Mutating a minibinder against the beta-propeller repeat TECPR

The target was the beta-propeller repeat TECPR.

Target sequence: MPEWKQIRGNLTAISAGSRTNVWGVNAAGNIYKFSGYDDLGTSPWIQIPGSLSDIGAGADGTVWGVNAAGNIYRYAGDQEESADQWVQIPGNLTRIAVGSRTNVWGVNAAGDIYKFSGFDFLTPSPWIKIPGNLSDIGAGADGTVWGVNAAGKIYRYAGDQNEKNHWFEISGSLTRIAAGSRTNVWGVNSGGNIYSFSGYDNRSTSPWNQITGSLTDIGAAADGTVWGVNAAGNIYRYTGDRQD

Starting binder sequence: RTIKERMQKRLKFLYDEEKAGDHEGIASKEELKELYDFAEKAIDELDDDTSLEDFKKILDKYRDEYAEKYPKLKGAAERLFDYLAKRYEKLLKQ

Here is the predicted structure of the unmutated complex.
Amino acid sequence: MPEWKQIRGNLTAISAGSRTNVWGVNAAGNIYKFSGYDDLGTSPWIQIPGSLSDIGAGADGTVWGVNAAGNIYRYAGDQEESADQWVQIPGNLTRIAVGSRTNVWGVNAAGDIYKFSGFDFLTPSPWIKIPGNLSDIGAGADGTVWGVNAAGKIYRYAGDQNEKNHWFEISGSLTRIAAGSRTNVWGVNSGGNIYSFSGYDNRSTSPWNQITGSLTDIGAAADGTVWGVNAAGNIYRYTGDRQD
Amino acid sequence: RTIKERMQKRLKFLYDEEKAGDHEGIASKEELKELYDFAEKAIDELDDDTSLEDFKKILDKYRDEYAEKYPKLKGAAERLFDYLAKRYEKLLKQ
Repeated sequence: MPEWKQIRGNLTAISAGSRTNVWGVNAAGNIYKFSGYDDLGTSPWIQIPGSLSDIGAGADGTVWGVNAAGNIYRYAGDQEESADQWVQIPGNLTRIAVGSRTNVWGVNAAGDIYKFSGFDFLTPSPWIKIPGNLSDIGAGADGTVWGVNAAGKIYRYAGDQNEKNHWFEISGSLTRIAAGSRTNVWGVNSGGNIYSFSGYDNRSTSPWNQITGSLTDIGAAADGTVWGVNAAGNIYRYTGDRQD
Repeated sequence: RTIKERMQKRLKFLYDEEKAGDHEGIASKEELKELYDFAEKAIDELDDDTSLEDFKKILDKYRDEYAEKYPKLKGAAERLFDYLAKRYEKLLKQ
């Protein structure tokens, strides 16, 4: 993949909050944080205790994850705790997206959409239900939120006070979406094709630029960082020149 | 690091996260701080011999005292103190 650098390791899900906040999980559910180095003398990954099936990493260092049973965890950052570095948050989700500490979203197995209230304990539920139905979601540090549904339709969140529609449809078809910011939105389709959002949808030409390669999951950060994993679990960091 | 110290460290993380949010519409700065001060007092009573059942009694005392002072935040106190009981139970099993 000429616009991608392969990073050693094997992962099935990846999230990039920034150049230095990159996390993933493998098929066994093991959790890894990018060490910041990819050379022969230093492992690119630090294993974090726990077991997760999806992970989200935000630009400010925030990390959340969900496990195979749908339990929800927020990373407390105490790496010296051998078995208890995570705070369990009530609820059940299958996908999680983290733009920042204040922009955390998820979807459950039924496709219901939830936004984190901002509080673990002050609110009766840590989750606010948002109308719609999605199978994947992406959240950026600037408050940007995108999603895709089970039919592959693509949506951008229209805002929290819009009484008519919470979601604006964007042309195309994707199965996974990552929204690092308003200007760094990426997705992959069912064939593994990779797309970067051009910045607008004029409804006459595709608003997606195809990027060379094949991936099954993708992470996009507010600083422009993009990582992905393919069907074999190989890990890639985008090195191409983008005009944002 | 003792179980008490591990509980104190987790409580500080939780407080810092809730304090950083836009909480004024739910709890004033003072109401939020006192919630966590009451939780800290409960943790401060821990010693090497405190059972889970005894810690739950300590938690109930401080939770009820906070809820009497701030009835609108009774639910918040219940949720936080339930979390602390669950964490203590987990740490005792290690």

Every structure here was predicted, and every verdict on binding was drawn from those predictions rather than from measurement.

The first step applied R6A/E17D/L80A to the starting design, the initial template. Binder Arg6 had touched target Glu81, Glu17 had formed salt bridges with target Arg74 and Arg101, and Leu80 had rested on target Phe121. The result was a far poorer predicted binder. Asp17 kept both bridges but lost a backbone hydrogen bond to Arg101, Ala6 made no lasting contact, and Ala80 still met Phe121. Three shorter side chains probably loosened the fit.

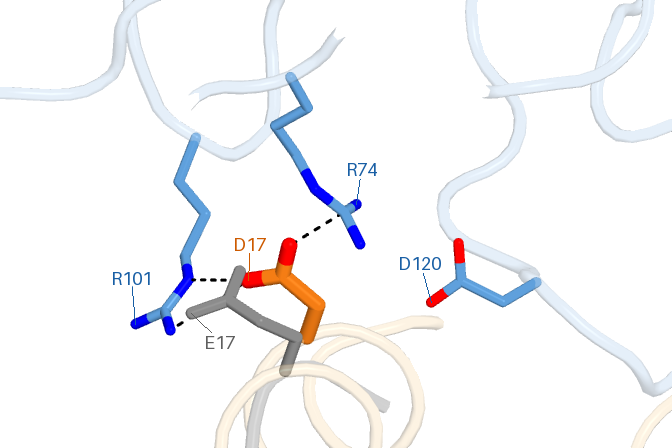
E17D beside target Arg74, Arg101 and Asp120, with the old side chain gray, the new one orange and target residues blue. Only one of the repeated predictions is pictured each time, with dashes for its possible hydrogen bonds; the discussion ignores those that don't recur across predictions.

Next came A27L/L91K/Q94M. Binder Ala27 had contacted target Leu122, while Leu91 and Gln94, near the C-terminus, had only grazed the target around Asp84. Predicted binding fell sharply. Lys91 bridged to target Glu81 and Asp84, and Met94 met Glu81, but Leu27 switched to target Phe119 and binder Glu18 lost its hydrogen bond to target Phe121. Disturbance at that target loop may have outweighed the added salt bridges.

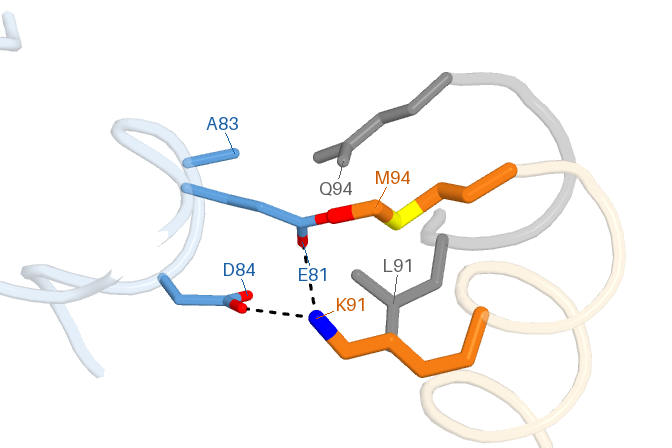
L91K and Q94M near target Glu81, Ala83 and Asp84.

E17D/E18L/H23L again shortened binder Glu17, the partner of two target arginines. Binder Glu18 had hydrogen-bonded to the backbone of target Asp120, Phe121 and Leu122 and, like binder His23, had touched target Phe119. This variant was a much poorer predicted binder. Both leucines contacted Phe119, but the three hydrogen bonds vanished and Asp17 lay near the like-charged Asp120. A leucine side chain cannot accept hydrogen bonds, which likely contributed.

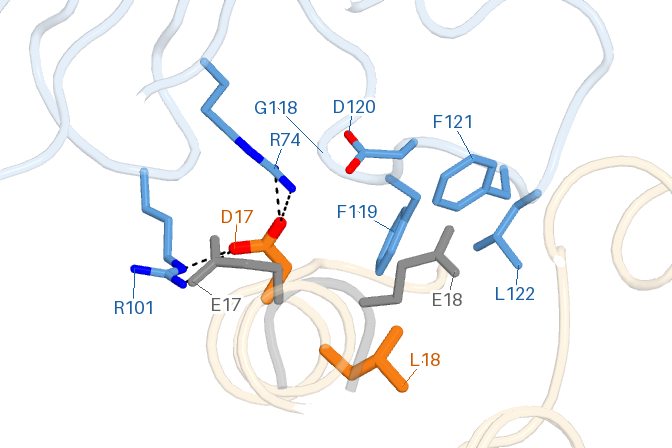
E17D and E18L with target Arg74, Arg101 and Gly118 through Leu122.

R6Y/L14F/L80F introduced three aromatic rings. Binder Arg6 had lain against target Glu81, Leu14 against target Val87 and Phe121, and Leu80 against the same Phe121. The design was a far poorer predicted binder. It could not be placed reliably on the target, so no contacts explained the loss.

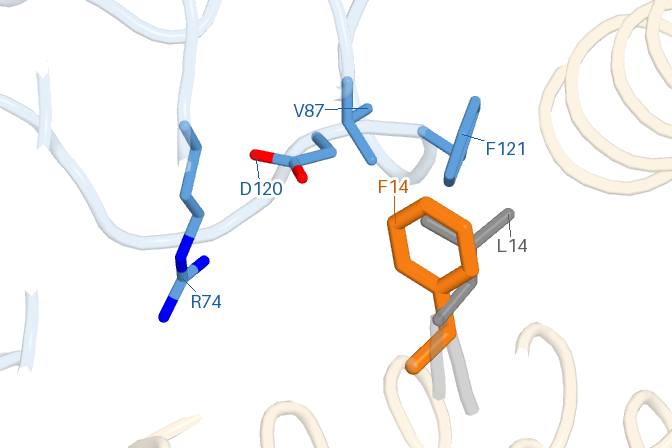
L14F among target Arg74, Val87, Asp120 and Phe121.

R6Y/R79L replaced two binder arginines. Arg6 had touched target Glu81, while Arg79, in the fourth helix, had hydrogen-bonded to the backbone of target Phe121, Leu122 and Thr123 and leaned on Phe121 and Pro124. A much poorer predicted binder resulted. Tyr6 retained the Glu81 contact, and Leu79 touched Phe121 and Thr123 without bonding to them. Nonpolar contact apparently could not replace an arginine's grip on backbone carbonyls, although R79L was not tested alone.

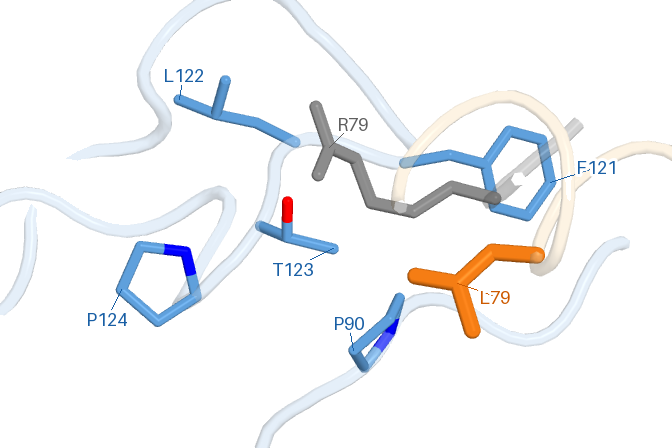
R79L with target Pro90 and Phe121 through Pro124.

The following step made R87Y in the binder's fourth helix, where Arg87 had formed a salt bridge with target Asp84. This gave a better predicted binder, which became the template. Tyr87 hydrogen-bonded to Asp84, and binder Glu18 gained contact with target Leu122, though binder Leu14 left target Val87 and binder Glu17 lost its bridge to target Arg74. The stiffer tyrosine may have engaged Asp84 at a smaller cost in flexibility.

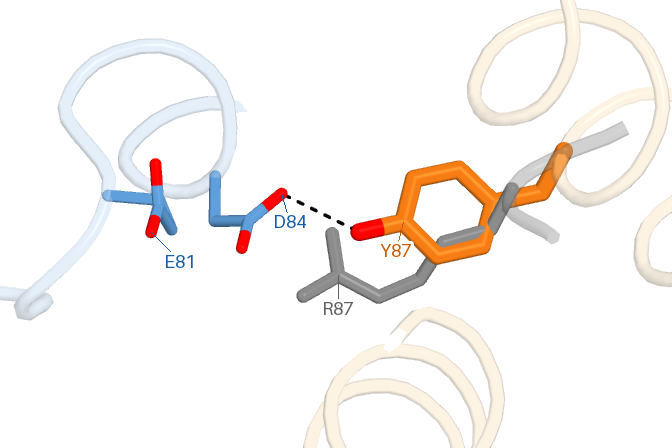
R87Y beside target Glu81 and Asp84.

K9R/A20S/D47G was then applied. In the binder's first helix, Lys9 had hydrogen-bonded to target Gln79, and the backbone of Ala20 to target Arg101. Binder Asp47, in a loop, had lacked a regular partner. The variant was a better predicted binder, and all three mutations passed into the template. Arg9 kept the Gln79 bond, Ser20 both bonded to and pressed against Arg101, and Gly47 stayed unengaged. A closer fit at Arg101 was a plausible but untested cause.

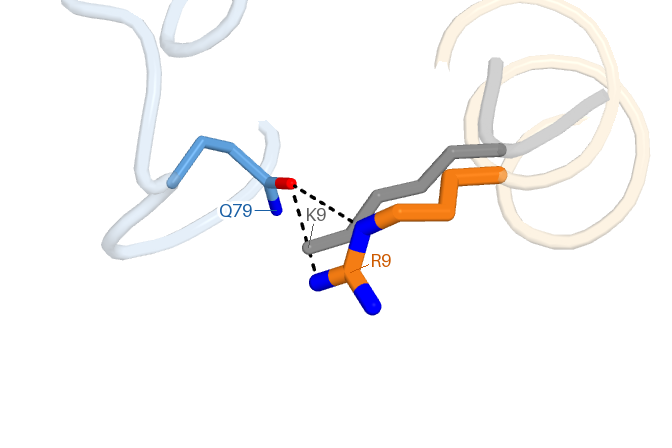
K9R beside target Gln79.

K19P altered a first-helix lysine that had made no persistent target contact. It produced a far poorer predicted binder. The binder shifted on the target, Pro19 brushed target Gly118, and binder Arg6 and Arg9 lost their bonds to target Asp84 and Gln79, respectively, although other contacts formed. Proline lacks the amide hydrogen that a helix uses, and it probably distorted the turn carrying binder Glu17 and Glu18.

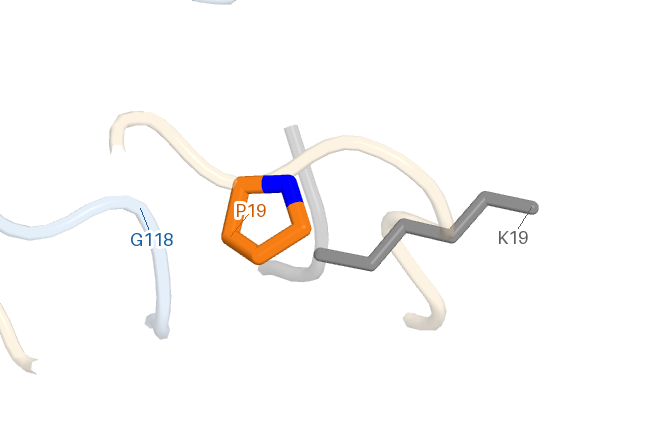
K19P near target Gly118, with the old binder laid onto the new pose.

D48E lengthened a binder loop residue that had stood outside the interface. Predicted binding was essentially unchanged, and the template kept Asp48. Glu48 found no partner either, as might be expected of a conservative change there.

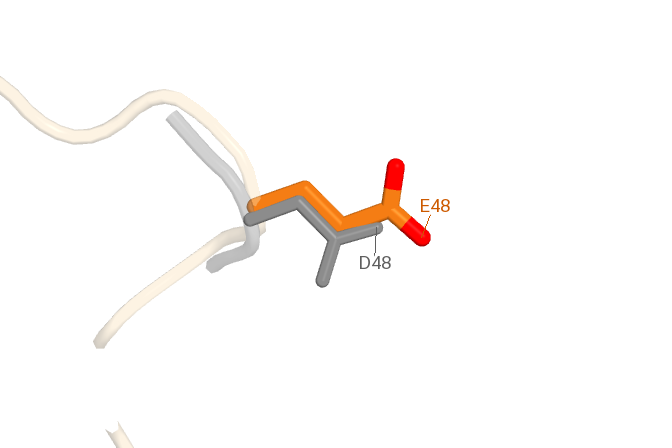
D48E, with no target residue close enough to be drawn.

L14F/I26L changed two hydrophobic residues. Binder Leu14 had touched target Phe121, and Ile26, in the loop after the first helix, had touched target Phe119 and Leu122. The pair made a better predicted binder and joined the template. Phe14 spanned target Val87, Asp120 and Phe121, Leu26 kept both partners, and binder Arg10 traded a hydrogen bond to the backbone of target Asp84 for a salt bridge. The ring probably filled the space between Val87 and Phe121 more completely. Its earlier showing alongside R6Y and L80F suggested that the accompanying residues mattered.

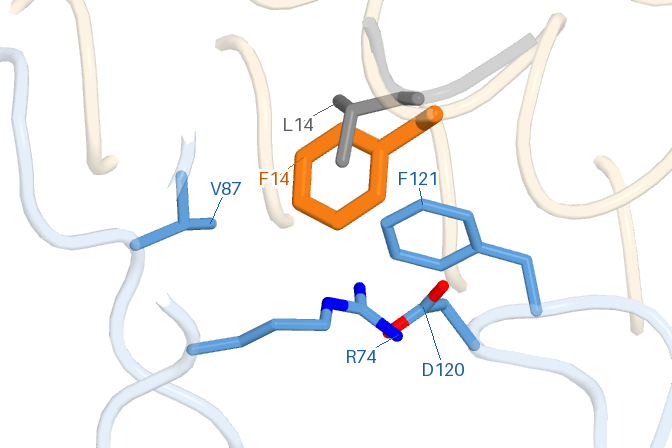
L14F with target Arg74, Val87, Asp120 and Phe121.

The next step was R6F/Y36V/L80F. Binder Arg6 had touched target Glu81 and bridged to target Asp84, while Leu80 had contacted target Phe121 and Tyr36, in the second helix, had skimmed it. This was a much poorer predicted binder. Phe6 scarcely reached Asp84, Val36 lost touch, and Phe80 remained on Phe121. Binder Phe14 left target Val87 and Asp120, and binder Glu17 lost its bridge to target Arg101. Both the lost charge and crowding among the rings could have been responsible.

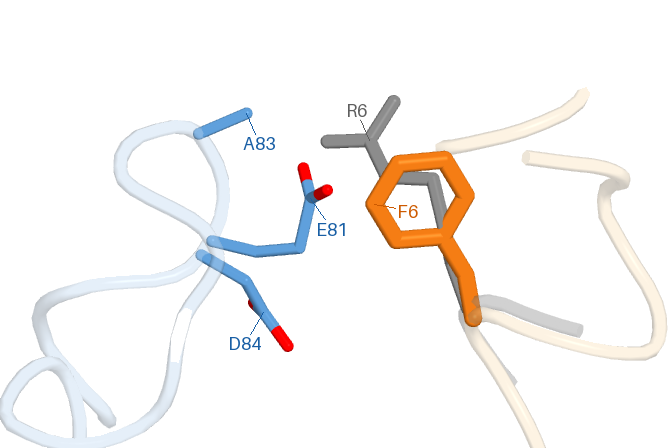
R6F near target Glu81, Ala83 and Asp84.

Q94E changed the binder's terminal glutamine, which had only brushed target Ala83. The variant was neither a better nor a poorer predicted binder and was not carried forward. Glu94 made the same glancing contact, presumably too peripheral for its charge to matter.

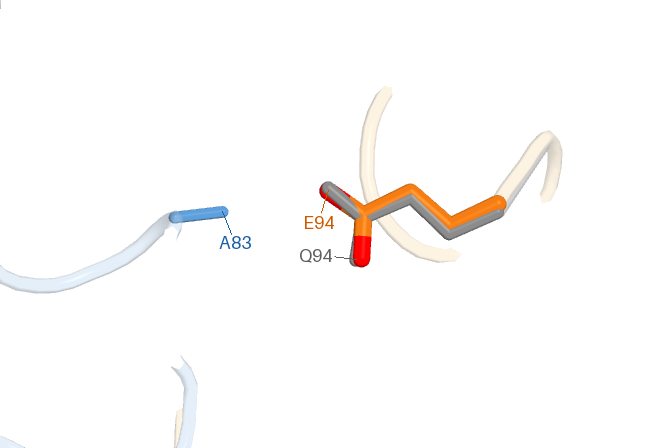
Q94E beside target Ala83.

In E18Y/L80I, the mutations fell on binder Glu18, which had bonded to the backbone of target Asp120 through Leu122, and binder Leu80, which had rested on target Phe121. Predicted binding dropped steeply. Ile80 still met Phe121, but Tyr18 only touched Leu122. As with leucine at this position, losing the carboxylate's hydrogen bonds seemed the likeliest cause.

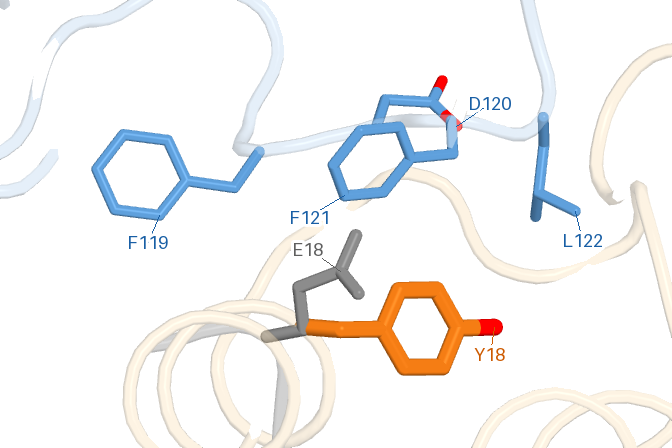
E18Y against target Phe119, Asp120, Phe121 and Leu122.

D16P/R79L followed. Binder Asp16 had held no stable contact, whereas Arg79 had bonded to the backbone of target Phe121 and Thr123. The outcome was a far poorer predicted binder. Leu79 touched both without those bonds, Pro16 grazed target Gly118, and the binder moved, its Glu18 losing a hydrogen bond to target Asp120. A strained first helix and the missing arginine may each have contributed.

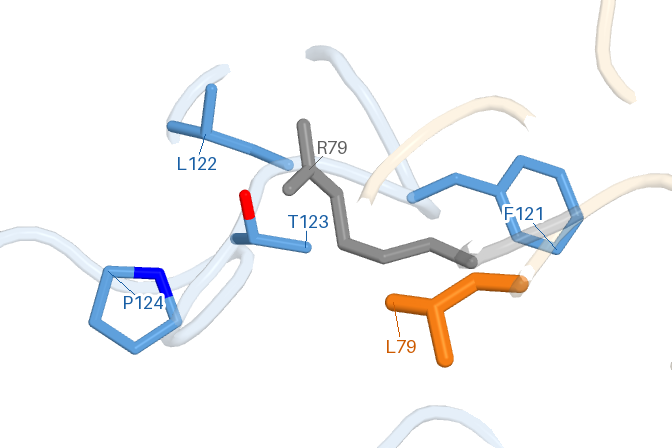
R79L beside target Phe121, Leu122, Thr123 and Pro124.

A76I enlarged the binder's Ala76, a fourth-helix residue that had sat against target Leu122. This single mutation made a much poorer predicted binder. Ile76 reached target Phe119 and Phe121 as well, but binder Glu18 lost its hydrogen bond to Leu122 and its snug fit against Phe121 and Leu122, and lay near the negative charge of target Asp120. The added bulk apparently wedged the target loop out of register with Glu18.

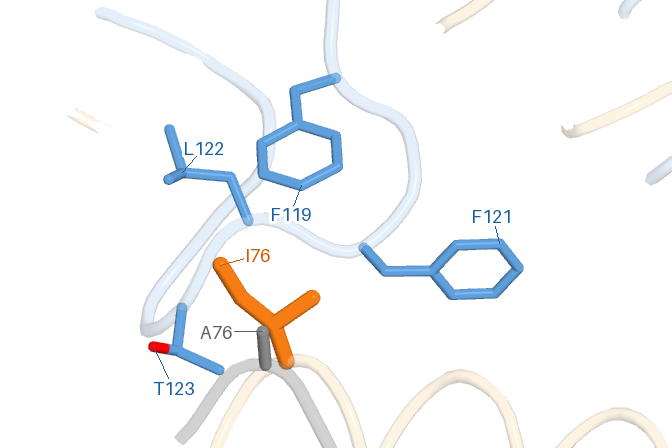
A76I among target Phe119, Phe121, Leu122 and Thr123.

A76L/R79L replaced the same alanine beside target Leu122, together with the binder arginine that had held the backbone of target Phe121 and Thr123. It too was a far poorer predicted binder. No dependable arrangement of the complex emerged, so crowding and lost hydrogen bonds could only be surmised from earlier steps.

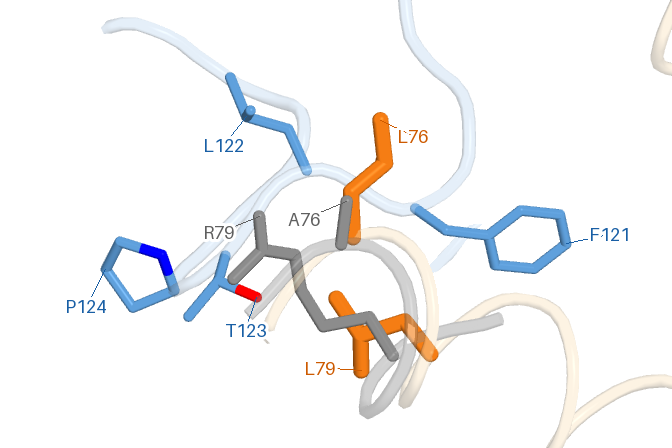
R79L and A76L with target Phe121 through Pro124.

The best design overall carried K9R/L14F/A20S/I26L/D47G/R87Y. It was a far better predicted binder than the starting design, with a confidently modelled interface.

Final binder sequence: RTIKERMQRRLKFFYDEEKSGDHEGLASKEELKELYDFAEKAIDELGDDTSLEDFKKILDKYRDEYAEKYPKLKGAAERLFDYLAKYYEKLLKQ

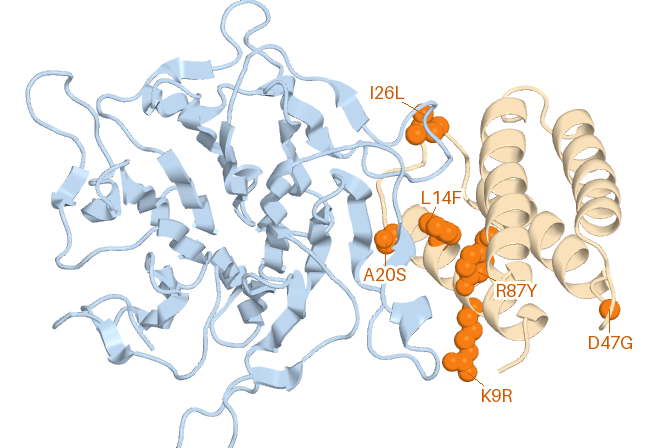
The whole final complex, with the target pale blue, the binder pale orange and side chains that differ from the start as orange spheres.

The predictions favored a binder that held the target loop from Phe119 to Pro124 by both backbone and side chains. Binder Glu18 and Arg79 supplied the hydrogen bonds, binder Phe14, Leu80 and Tyr83 surrounded target Phe121, and binder Leu26, Ala27, Leu32 and a small Ala76 cradled target Leu122. Farther out, the favored design met target Asp84 with Tyr87, Arg6 and Arg10, target Arg101 with Glu17 and Ser20, and target Val87 with the rings of Phe13 and Phe14.

The predictions disfavored proline in the binder's first helix, bulk at position 76, and every combination that replaced its Arg6, Glu17, Glu18, Arg79 or Leu80, though none of those five was mutated alone. Extra contacts did not pay when they came at the expense of Glu18's hydrogen bonds to the target backbone.